# Design review: a nanobody against a DUF211 protein

The target was a DUF211 domain-containing protein from the TACK group.

Target sequence: MSSRGTVIKKVVLDVLKPLEPSIIEMASRLASISHVNNVIITSVEIDRSTESVKISIEGDDIDMDKIKTAIEELGAVIHSVDEVTSAKRKKTLT

Starting nanobody: QVQLVESGGGLVQVGGSLRLSCVVSGSVSSLGAMGWYRQAPGKRREMVADILRSGRTYYAGSVKGRFTISRDNAKKTSYLQMNNVKPEDTGVYYCRLLSRRQYWGQGTQVTVSS

Modelled complex:
């Protein structure tokens, strides 16, 4: 369990990536991370070597360390965290 | 073979200045984004500054207003001007080139002393 009573539901990142992988491939890779439900990548600026993107990630209990690691493994860098949505953790009913 | 060689690291007093250089040697298809990262002992390597081919720059919040990144494409060189240095700026500084793939330098030590 989290040591906090809150979870991250959404983050929006400003990211610089190499031209490959494509935003299609990157979105698929990020969406495969546990607790991620939806990924939107918007291309902002592109040149012959790099592409600046906005990445919106939504989920149940987003692990920012896993997100950062995945982005870095794809050769990209997070320039800023532009938006974060946190919510109270709900009890699991099973 | 592509190599990135940092220089200019060393000992600097609190409040002082230091200029790091990173020269890219070898054949690259294009000079893309050039950046500087740093790693203190026991911490993750963090972005310090990044400069795109367009000249657009990005800085970590902890260094804004104190550090300036620049590049000279003819010399295939990036520079990090470090002003008003603080003890928390101590670490190994790595240059990075982002082109078709990511290239890293070996790192240069910067030590801020009182």
């Amino acid at each position: 369990m989290s040591s906090r009573g809150t979870v991250i539901k959404k983050v929006v990142l400003d990211v610089l990536k190499p031209l490959e992988p494509s935003i299609i491939e990157m979105a698929s890779r990020l969406a495969s991370i546990s607790h991620v439900n939806n990924v939107i990548i918007t291309s902002v600026e592109i040149d012959r070597s790099t592409e600046s993107v906005k990445i919106s990630i939504e989920g149940d209990d987003i692990d920012m360390d896993k997100i950062k690691t995945a982005i870095e493994e794809l050769g990209a860098v997070i320039h800023s965290v532009d938006e974060v949505t946190s919510a109270k953790r709900k009890k699991t009913l099973t | 073979q592509v190599q990135l060689v940092e220089s200019g690291g060393g000992l600097v007093q609190v409040g002082g200045s230091l200029r790091l250089s990173c020269v890219v040697s070898g054949s690259v298809s294009s000079l893309g984004a050039m950046g500087w990262y740093r790693q203190a002992p026991g911490k993750r390597r963090e972005m310090v500054a990044d400069i795109l081919r367009s000249g657009r720059t990005y800085y970590a919040g902890s260094v804004k207003g104190r550090f300036t990144i620049s590049r000279d494409n003819a010399k295939k060189t990036s520079y990090l001007q470090m002003n008003n240095v603080k003890p928390e700026d101590t670490g190994v500084y790595y240059c990075r080139l982002l082109s078709r793939r990511q290239y890293w330098g070996q790192g240069t030590q910067v030590t801020v002393s009182s």

All structures and binding effects described here were computed, and none was measured.

## The surface around target His79 and Leu16

Step 1 made the change D50L in CDR2 (numbering is sequential along each chain). Binder Asp50 had rested against target His79 and formed a hydrogen bond with it. The change was predicted to make binding much weaker.

The variant had no reliable bound position, so its contacts could not be read. Leucine is close to aspartate in size but its side chain cannot form hydrogen bonds, which suggested that target His79 needed a polar partner here. The starting design remained the baseline.

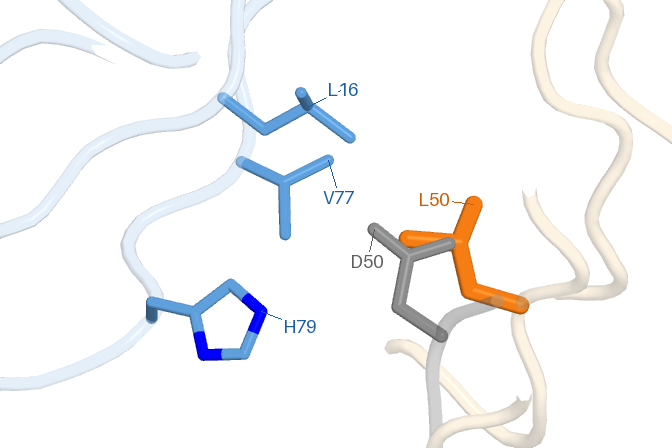
D50L is shown with target Leu16, Val77 and His79, with the old side chain in gray, the new one in orange and target residues in blue. Each close-up shows one of several predicted models, with close polar atoms joined by dashes; a bond that most other predictions lack is treated as absent in the text.

Step 2 introduced L98F in CDR3, where binder Leu98 had lain against target Leu16, Pro18 and Thr50. Predicted engagement of the target improved over the baseline.

Phe98 kept those partners and also reached target Lys17 and Val77, so the larger ring probably filled this mostly nonpolar patch more completely. Elsewhere, hydrogen bonds appeared from binder Arg44 to target Thr69 and from binder Arg96 to the backbone of target Gly75. Binder Met47 lost contact with target His79, and binder Arg56 lost its salt bridge to target Glu45. L98F was carried forward.

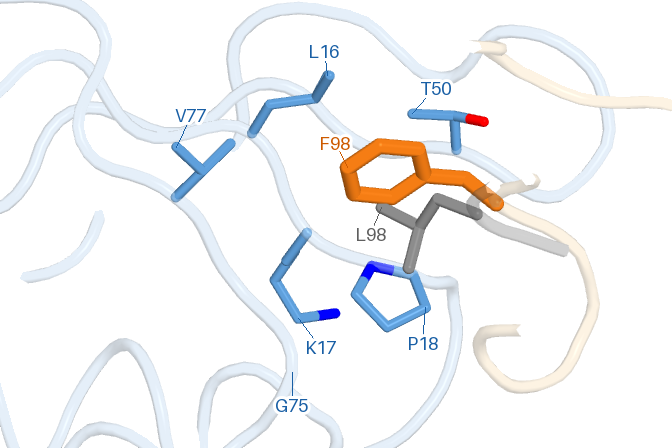
L98F is shown among target Leu16, Lys17, Pro18, Thr50, Gly75 and Val77.

## CDR2 and the middle of CDR3

Step 3 paired L52D in CDR2 with R100F in CDR3. Binder Leu52 had touched target Leu16, while binder Arg100 had lain along target Glu20, forming a salt bridge and a backbone-to-backbone hydrogen bond. In the model, this variant performed worse than the baseline.

Neither new residue held a consistent contact. Binder Arg56 regained its salt bridge, but binder Ser30 and Arg44 lost their hydrogen bonds to target Ser49 and Thr69, and binder Phe98 left target Lys17. A charge beside a nonpolar residue and the loss of the Glu20 interactions were both plausible causes, which this step could not separate. Neither change was kept.

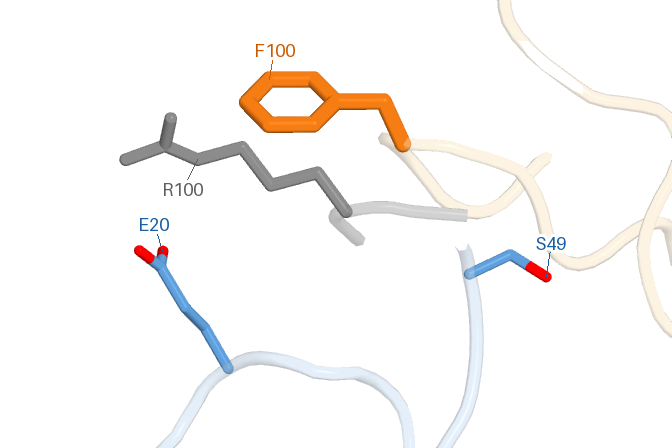
R100F is shown with target Glu20 and Ser49.

Step 4 combined Y58G in CDR2 with S99N in CDR3. Binder Tyr58 had leaned on target His79, and binder Ser99 had only grazed target Pro18, Leu19 and Ser49. The pair left the nanobody a weaker predicted binder.

Gly58 scarcely reached His79, and Asn99 only brushed Pro18 and Ser49. Binder Ser30, Tyr37 and Phe98 also lost their respective contacts with target Ser49, Val77 and Lys17. Removing the ring beside His79 was a likely cost, although the asparagine may have contributed. Both changes were dropped.

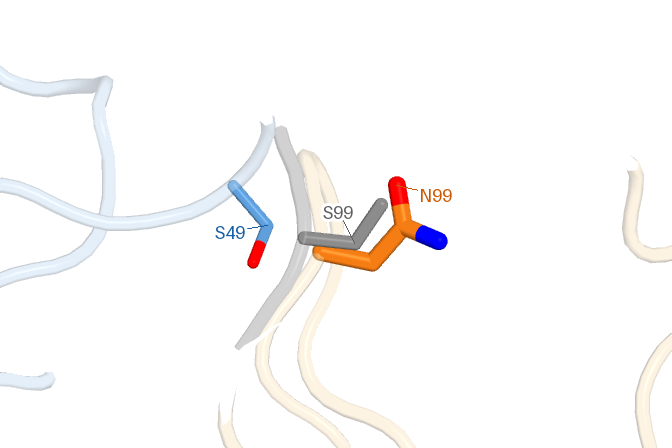
S99N is shown beside target Ser49.

Step 5 tested Y58R alone, again replacing the binder ring that lay against target His79. Binding was expected to be much weaker with this change.

No dependable bound arrangement emerged. Together with step 4, this suggested that His79 preferred an aromatic neighbor, for which neither glycine nor a flexible, positively charged chain could stand in. Tyr58 stayed.

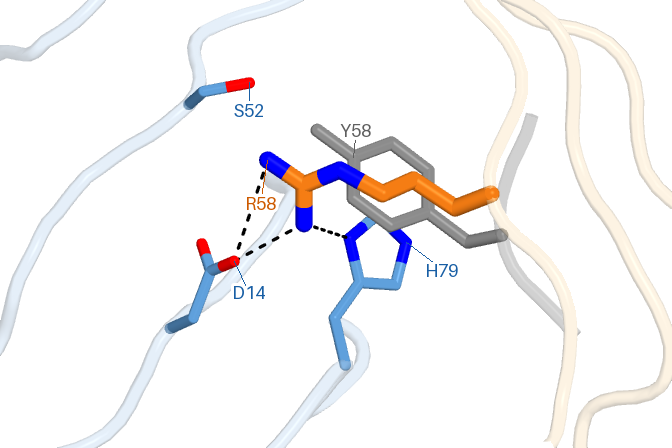
Y58R is shown with target Asp14, Ser52 and His79.

Step 6 made S99R at the binder serine that skimmed target Pro18, Leu19 and Ser49. Computed engagement fell below that of the baseline.

Arg99 made only the same faint contacts. Binder Ser30 switched its hydrogen bond from target Ser49 to Arg48, and binder Phe98 came away from target Val77. The extra bulk apparently disturbed its neighbors without finding a partner of its own, and the change was set aside.

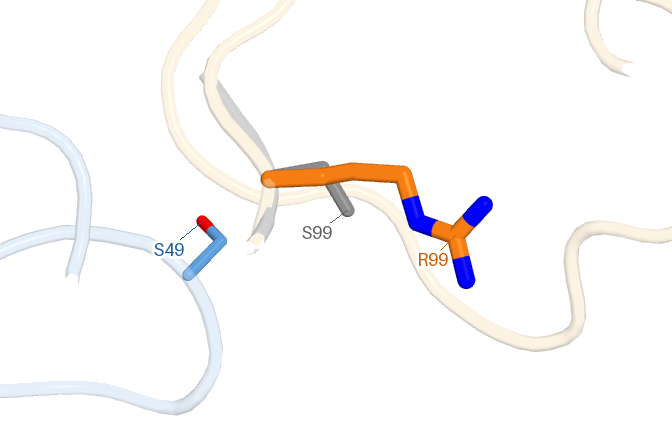
S99R is shown next to target Ser49.

Step 7 introduced L52E, replacing the binder leucine that sat against target Leu16. The variant was predicted to perform far worse than the baseline.

It could not be placed on the target with confidence. Both acidic replacements at this position had now accompanied a decline, consistent with a penalty for putting a carboxylate against a nonpolar surface near target Glu45 and Asp47. Leu52 was retained.

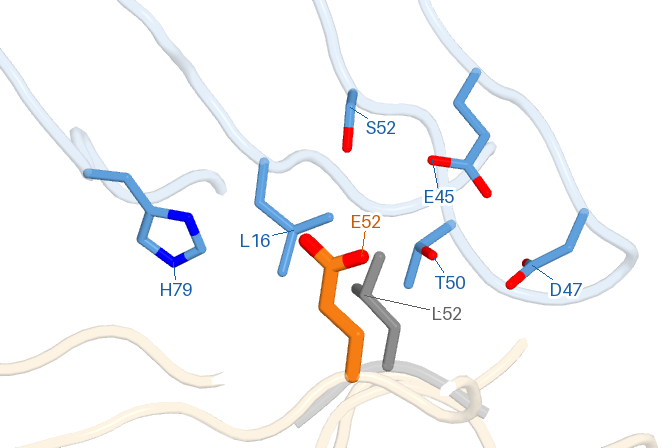
L52E is shown among target Leu16, Glu45, Asp47, Thr50, Ser52 and His79.

## The loops facing target Glu20 and Val77

Step 8 made R101Y in CDR3, where binder Arg101 had only a glancing contact with target Pro18. The change left the nanobody a stronger binder in the prediction.

Tyr101 settled against target Glu20, and the backbones of binder Ser99 and Arg100 both gained hydrogen bonds to the backbone of target Leu19. The ring may have steadied CDR3 so that its main chain could pair with this target loop. R101Y joined L98F in the baseline.

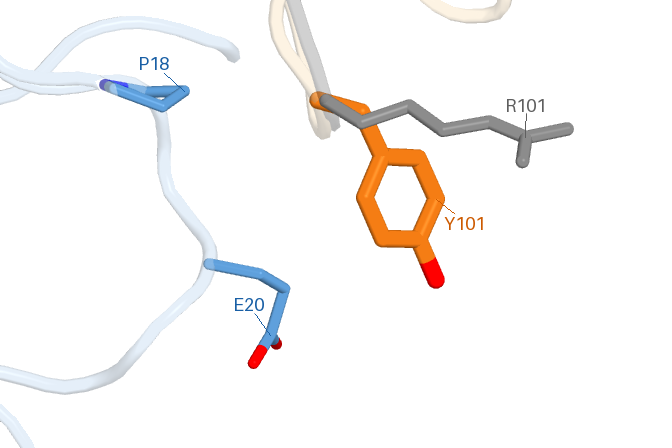
R101Y is shown with target Pro18 and Glu20.

Step 9 combined R56N in CDR2 with R96Y in CDR3. Binder Arg56 had no lasting target contact in this baseline, and binder Arg96 had donated a hydrogen bond to the backbone of target Gly75. Together, the changes were predicted to tighten binding.

Tyr96 lay against target Val77, while Asn56 just reached target Glu45. Binder framework residue Arg45 gained a salt bridge with target Glu72, and binder Tyr58 gained a hydrogen bond to the backbone of target His79. Covering the nonpolar valine with a ring was a plausible benefit, but neither change was tested alone. Both were carried forward.

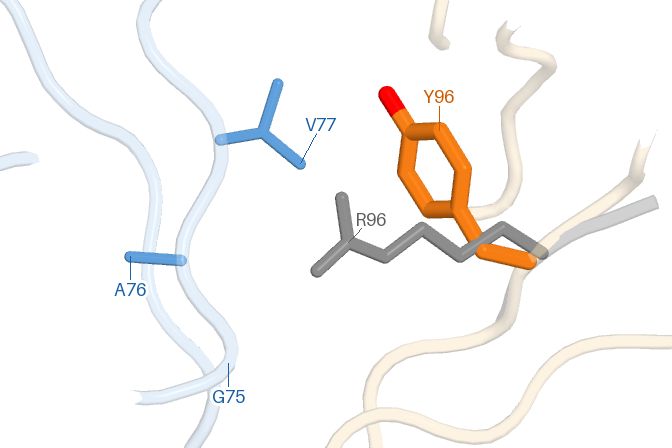
R96Y is shown with target Gly75, Ala76 and Val77.

Step 10 introduced S99T. The backbone of binder Ser99 was by then hydrogen-bonded to that of target Leu19. Modelled engagement dropped sharply relative to the baseline.

Thr99 lacked that bond and only grazed target Ser49 and Thr50. Binder Ala33 lost its hydrogen bond and packing with target Thr50, and binder Tyr58 lost its bond to the target His79 backbone. New contacts from binder Arg44 to target Lys68 and from binder Gln102 to target Gly75 did not compensate. Every larger residue tried at position 99 had appeared in a poorer variant, suggesting little room there even for threonine's extra methyl group. Ser99 stayed.

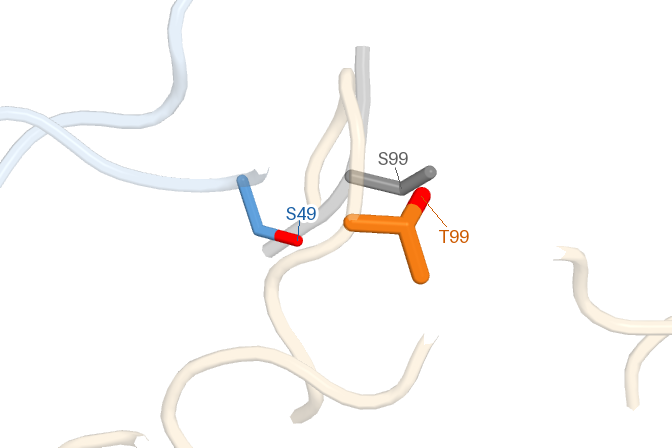
S99T is shown beside target Ser49.

## CDR1 and the inner face of CDR3

Step 11 made L31V in CDR1, where binder Leu31 had lightly brushed target Arg48. The variant was predicted to perform on par with the baseline.

Val31 touched Arg48 just as lightly, so this side chain probably contributed little to the interface. The change was not adopted.

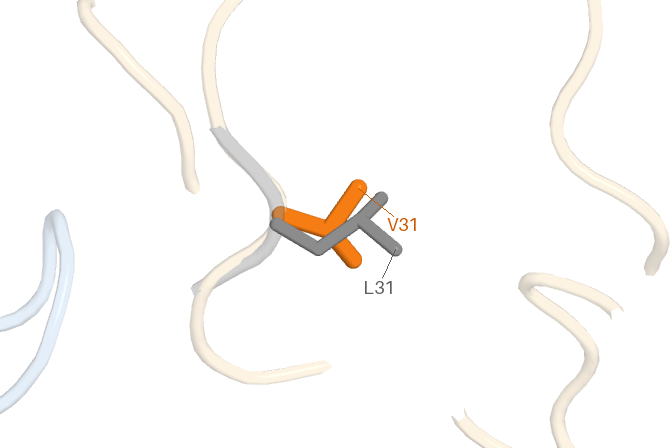
L31V is shown with no target residue near enough to be drawn.

Step 12 applied Y96R and F98L, restoring the starting residues at both positions. Binder Tyr96 had covered target Val77, and binder Phe98 had spanned target Leu16, Lys17, Pro18, Thr50 and Val77. The pair left a much weaker predicted binder.

Arg96 made only marginal contact with target Gly75 and Val77, and Leu98 kept all of the ring's partners except Val77. Binder Ala33 let go of target Thr50, and the salt bridge from binder Arg45 to target Glu72 disappeared. The loss could not be divided between the changes, but it agreed with steps 2 and 9 in pointing to the value of aromatic cover over Val77. Both rings were retained.

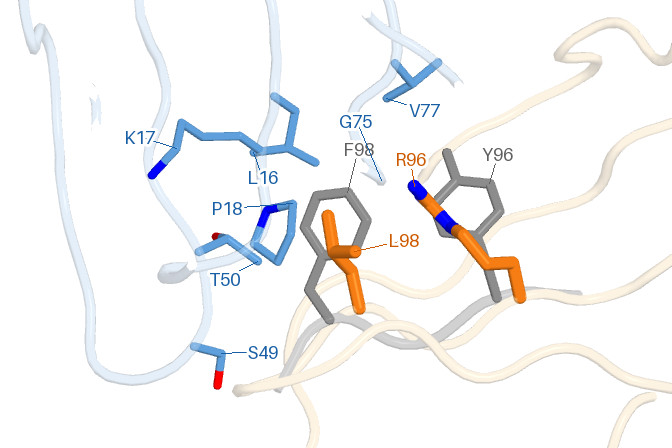
F98L and Y96R are shown with target Leu16, Lys17, Pro18, Ser49, Thr50, Gly75 and Val77.

## The charged edges at target Asp47 and Glu20

Step 13 introduced S54R in CDR2. Binder Ser54 had used its backbone to form a hydrogen bond with target Asp47. The change was expected to make little difference to binding.

Arg54 formed a salt bridge with target Glu45 and rested on Asp47, without the earlier hydrogen bond. The new charge pair may merely have offset that loss and the cost of ordering a long side chain. Ser54 remained.

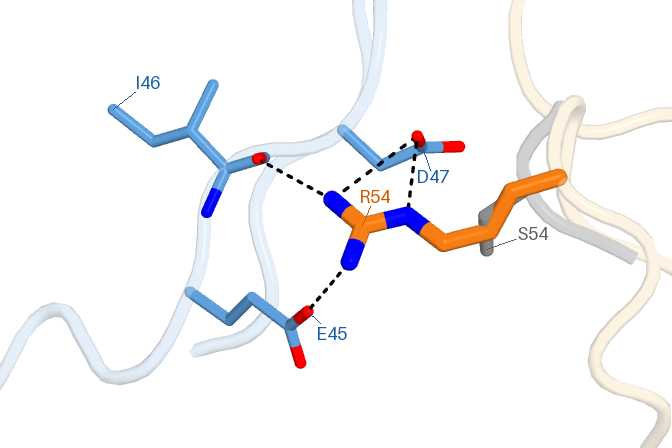
S54R is shown with target Glu45, Ile46 and Asp47.

Step 14 made R53S. Binder Arg53 had formed a backbone hydrogen bond to target Asp47 and lain against target Arg48, despite their shared positive charge. Predicted engagement was comparable to the baseline.

Ser53 kept the backbone bond and added a side-chain hydrogen bond to Asp47, while leaving Arg48. The lost packing was perhaps balanced by the new bond and reduced repulsion. The baseline kept Arg53.

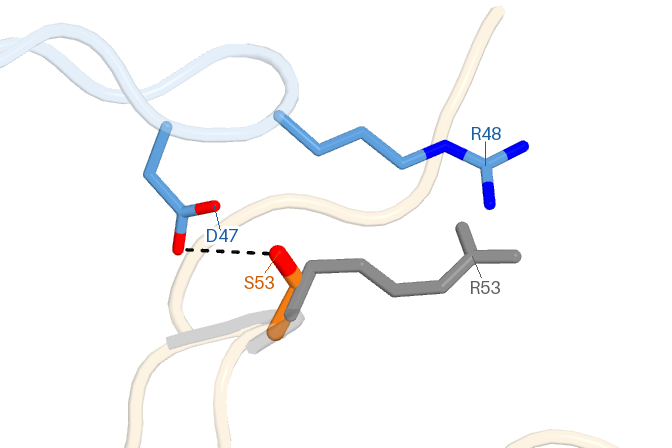
R53S is shown with target Asp47 and Arg48.

Step 15 tried R53K at the same binder arginine, with its contacts to target Asp47 and Arg48. This variant performed far worse than the baseline in the model.

Lys53 retained only a faint contact with Asp47, and binder Ala33 no longer rested on target Thr50. Lysine may have kept the unfavorable charge while offering neither arginine's packing nor serine's hydrogen bond, but the contacts did not fully explain so large a drop. The change was discarded.

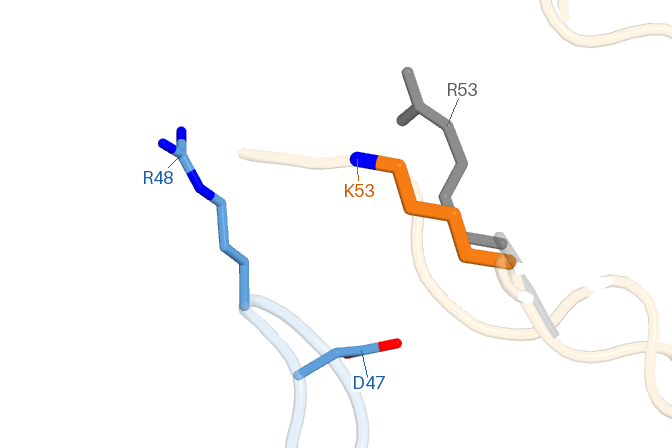
R53K is shown beside target Asp47 and Arg48.

Step 16 introduced R100K in CDR3. Binder Arg100 had paired its backbone with those of target Leu19 and Glu20 and lain along Glu20. The change left an about equally good predicted binder.

Lys100 reproduced all of these contacts, suggesting that the backbone pairing and a long, positive side chain mattered more than arginine itself. The baseline was unchanged.

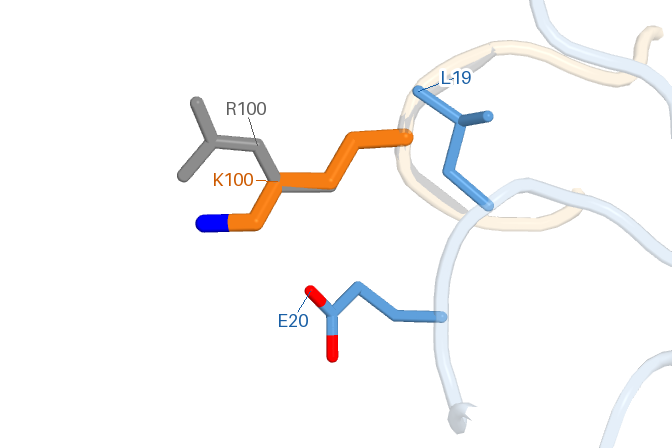
R100K is shown with target Leu19 and Glu20.

## The interface as a whole

The best design was the baseline reached at step 9, carrying R56N, R96Y, L98F and R101Y. It was predicted to bind far better than the starting nanobody, and its interface was modelled with confidence.

Final nanobody: QVQLVESGGGLVQVGGSLRLSCVVSGSVSSLGAMGWYRQAPGKRREMVADILRSGNTYYAGSVKGRFTISRDNAKKTSYLQMNNVKPEDTGVYYCYLFSRYQYWGQGTQVTVSS

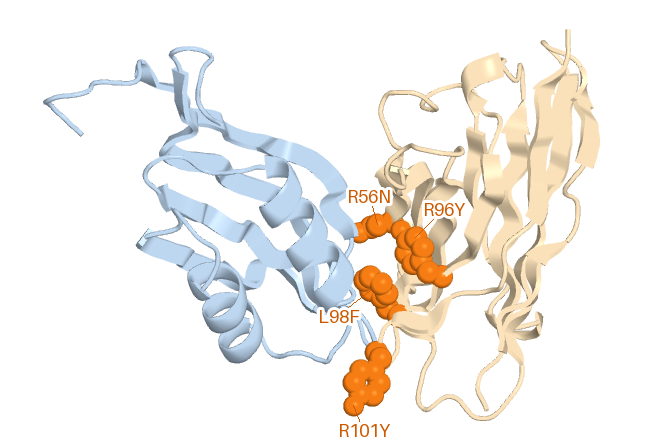
The final complex is shown with the target in pale blue, the binder in pale orange and the side chains that differ from the start as orange spheres.

The predictions favored an aromatic CDR3 on the binder: Phe98 across the target patch of Leu16, Pro18 and Val77, Tyr101 against target Glu20, and Tyr96 over target Val77, although Tyr96 was only tested in paired changes. Between the rings, they favored a small serine at 99 and arginine or lysine at 100, with their backbones paired to the target loop at Leu19 and Glu20.

In CDR2, they favored hydrogen-bonding Asp50 and aromatic Tyr58 around target His79, and nonpolar Leu52 on target Leu16. Binder Ser30 and Ala33 also held target Ser49 and Thr50, while framework Arg44 and Arg45 paired with target Glu72 and framework Met47 met target Val77. None of these supporting residues was varied.

Valine at binder position 31, serine at 53 and arginine at 54 were tolerated without predicted gain. The predictions argued against leucine at 50, acidic residues at 52, lysine at 53, removing the ring at 58, enlarging Ser99, and giving up the rings at 96 and 98 together.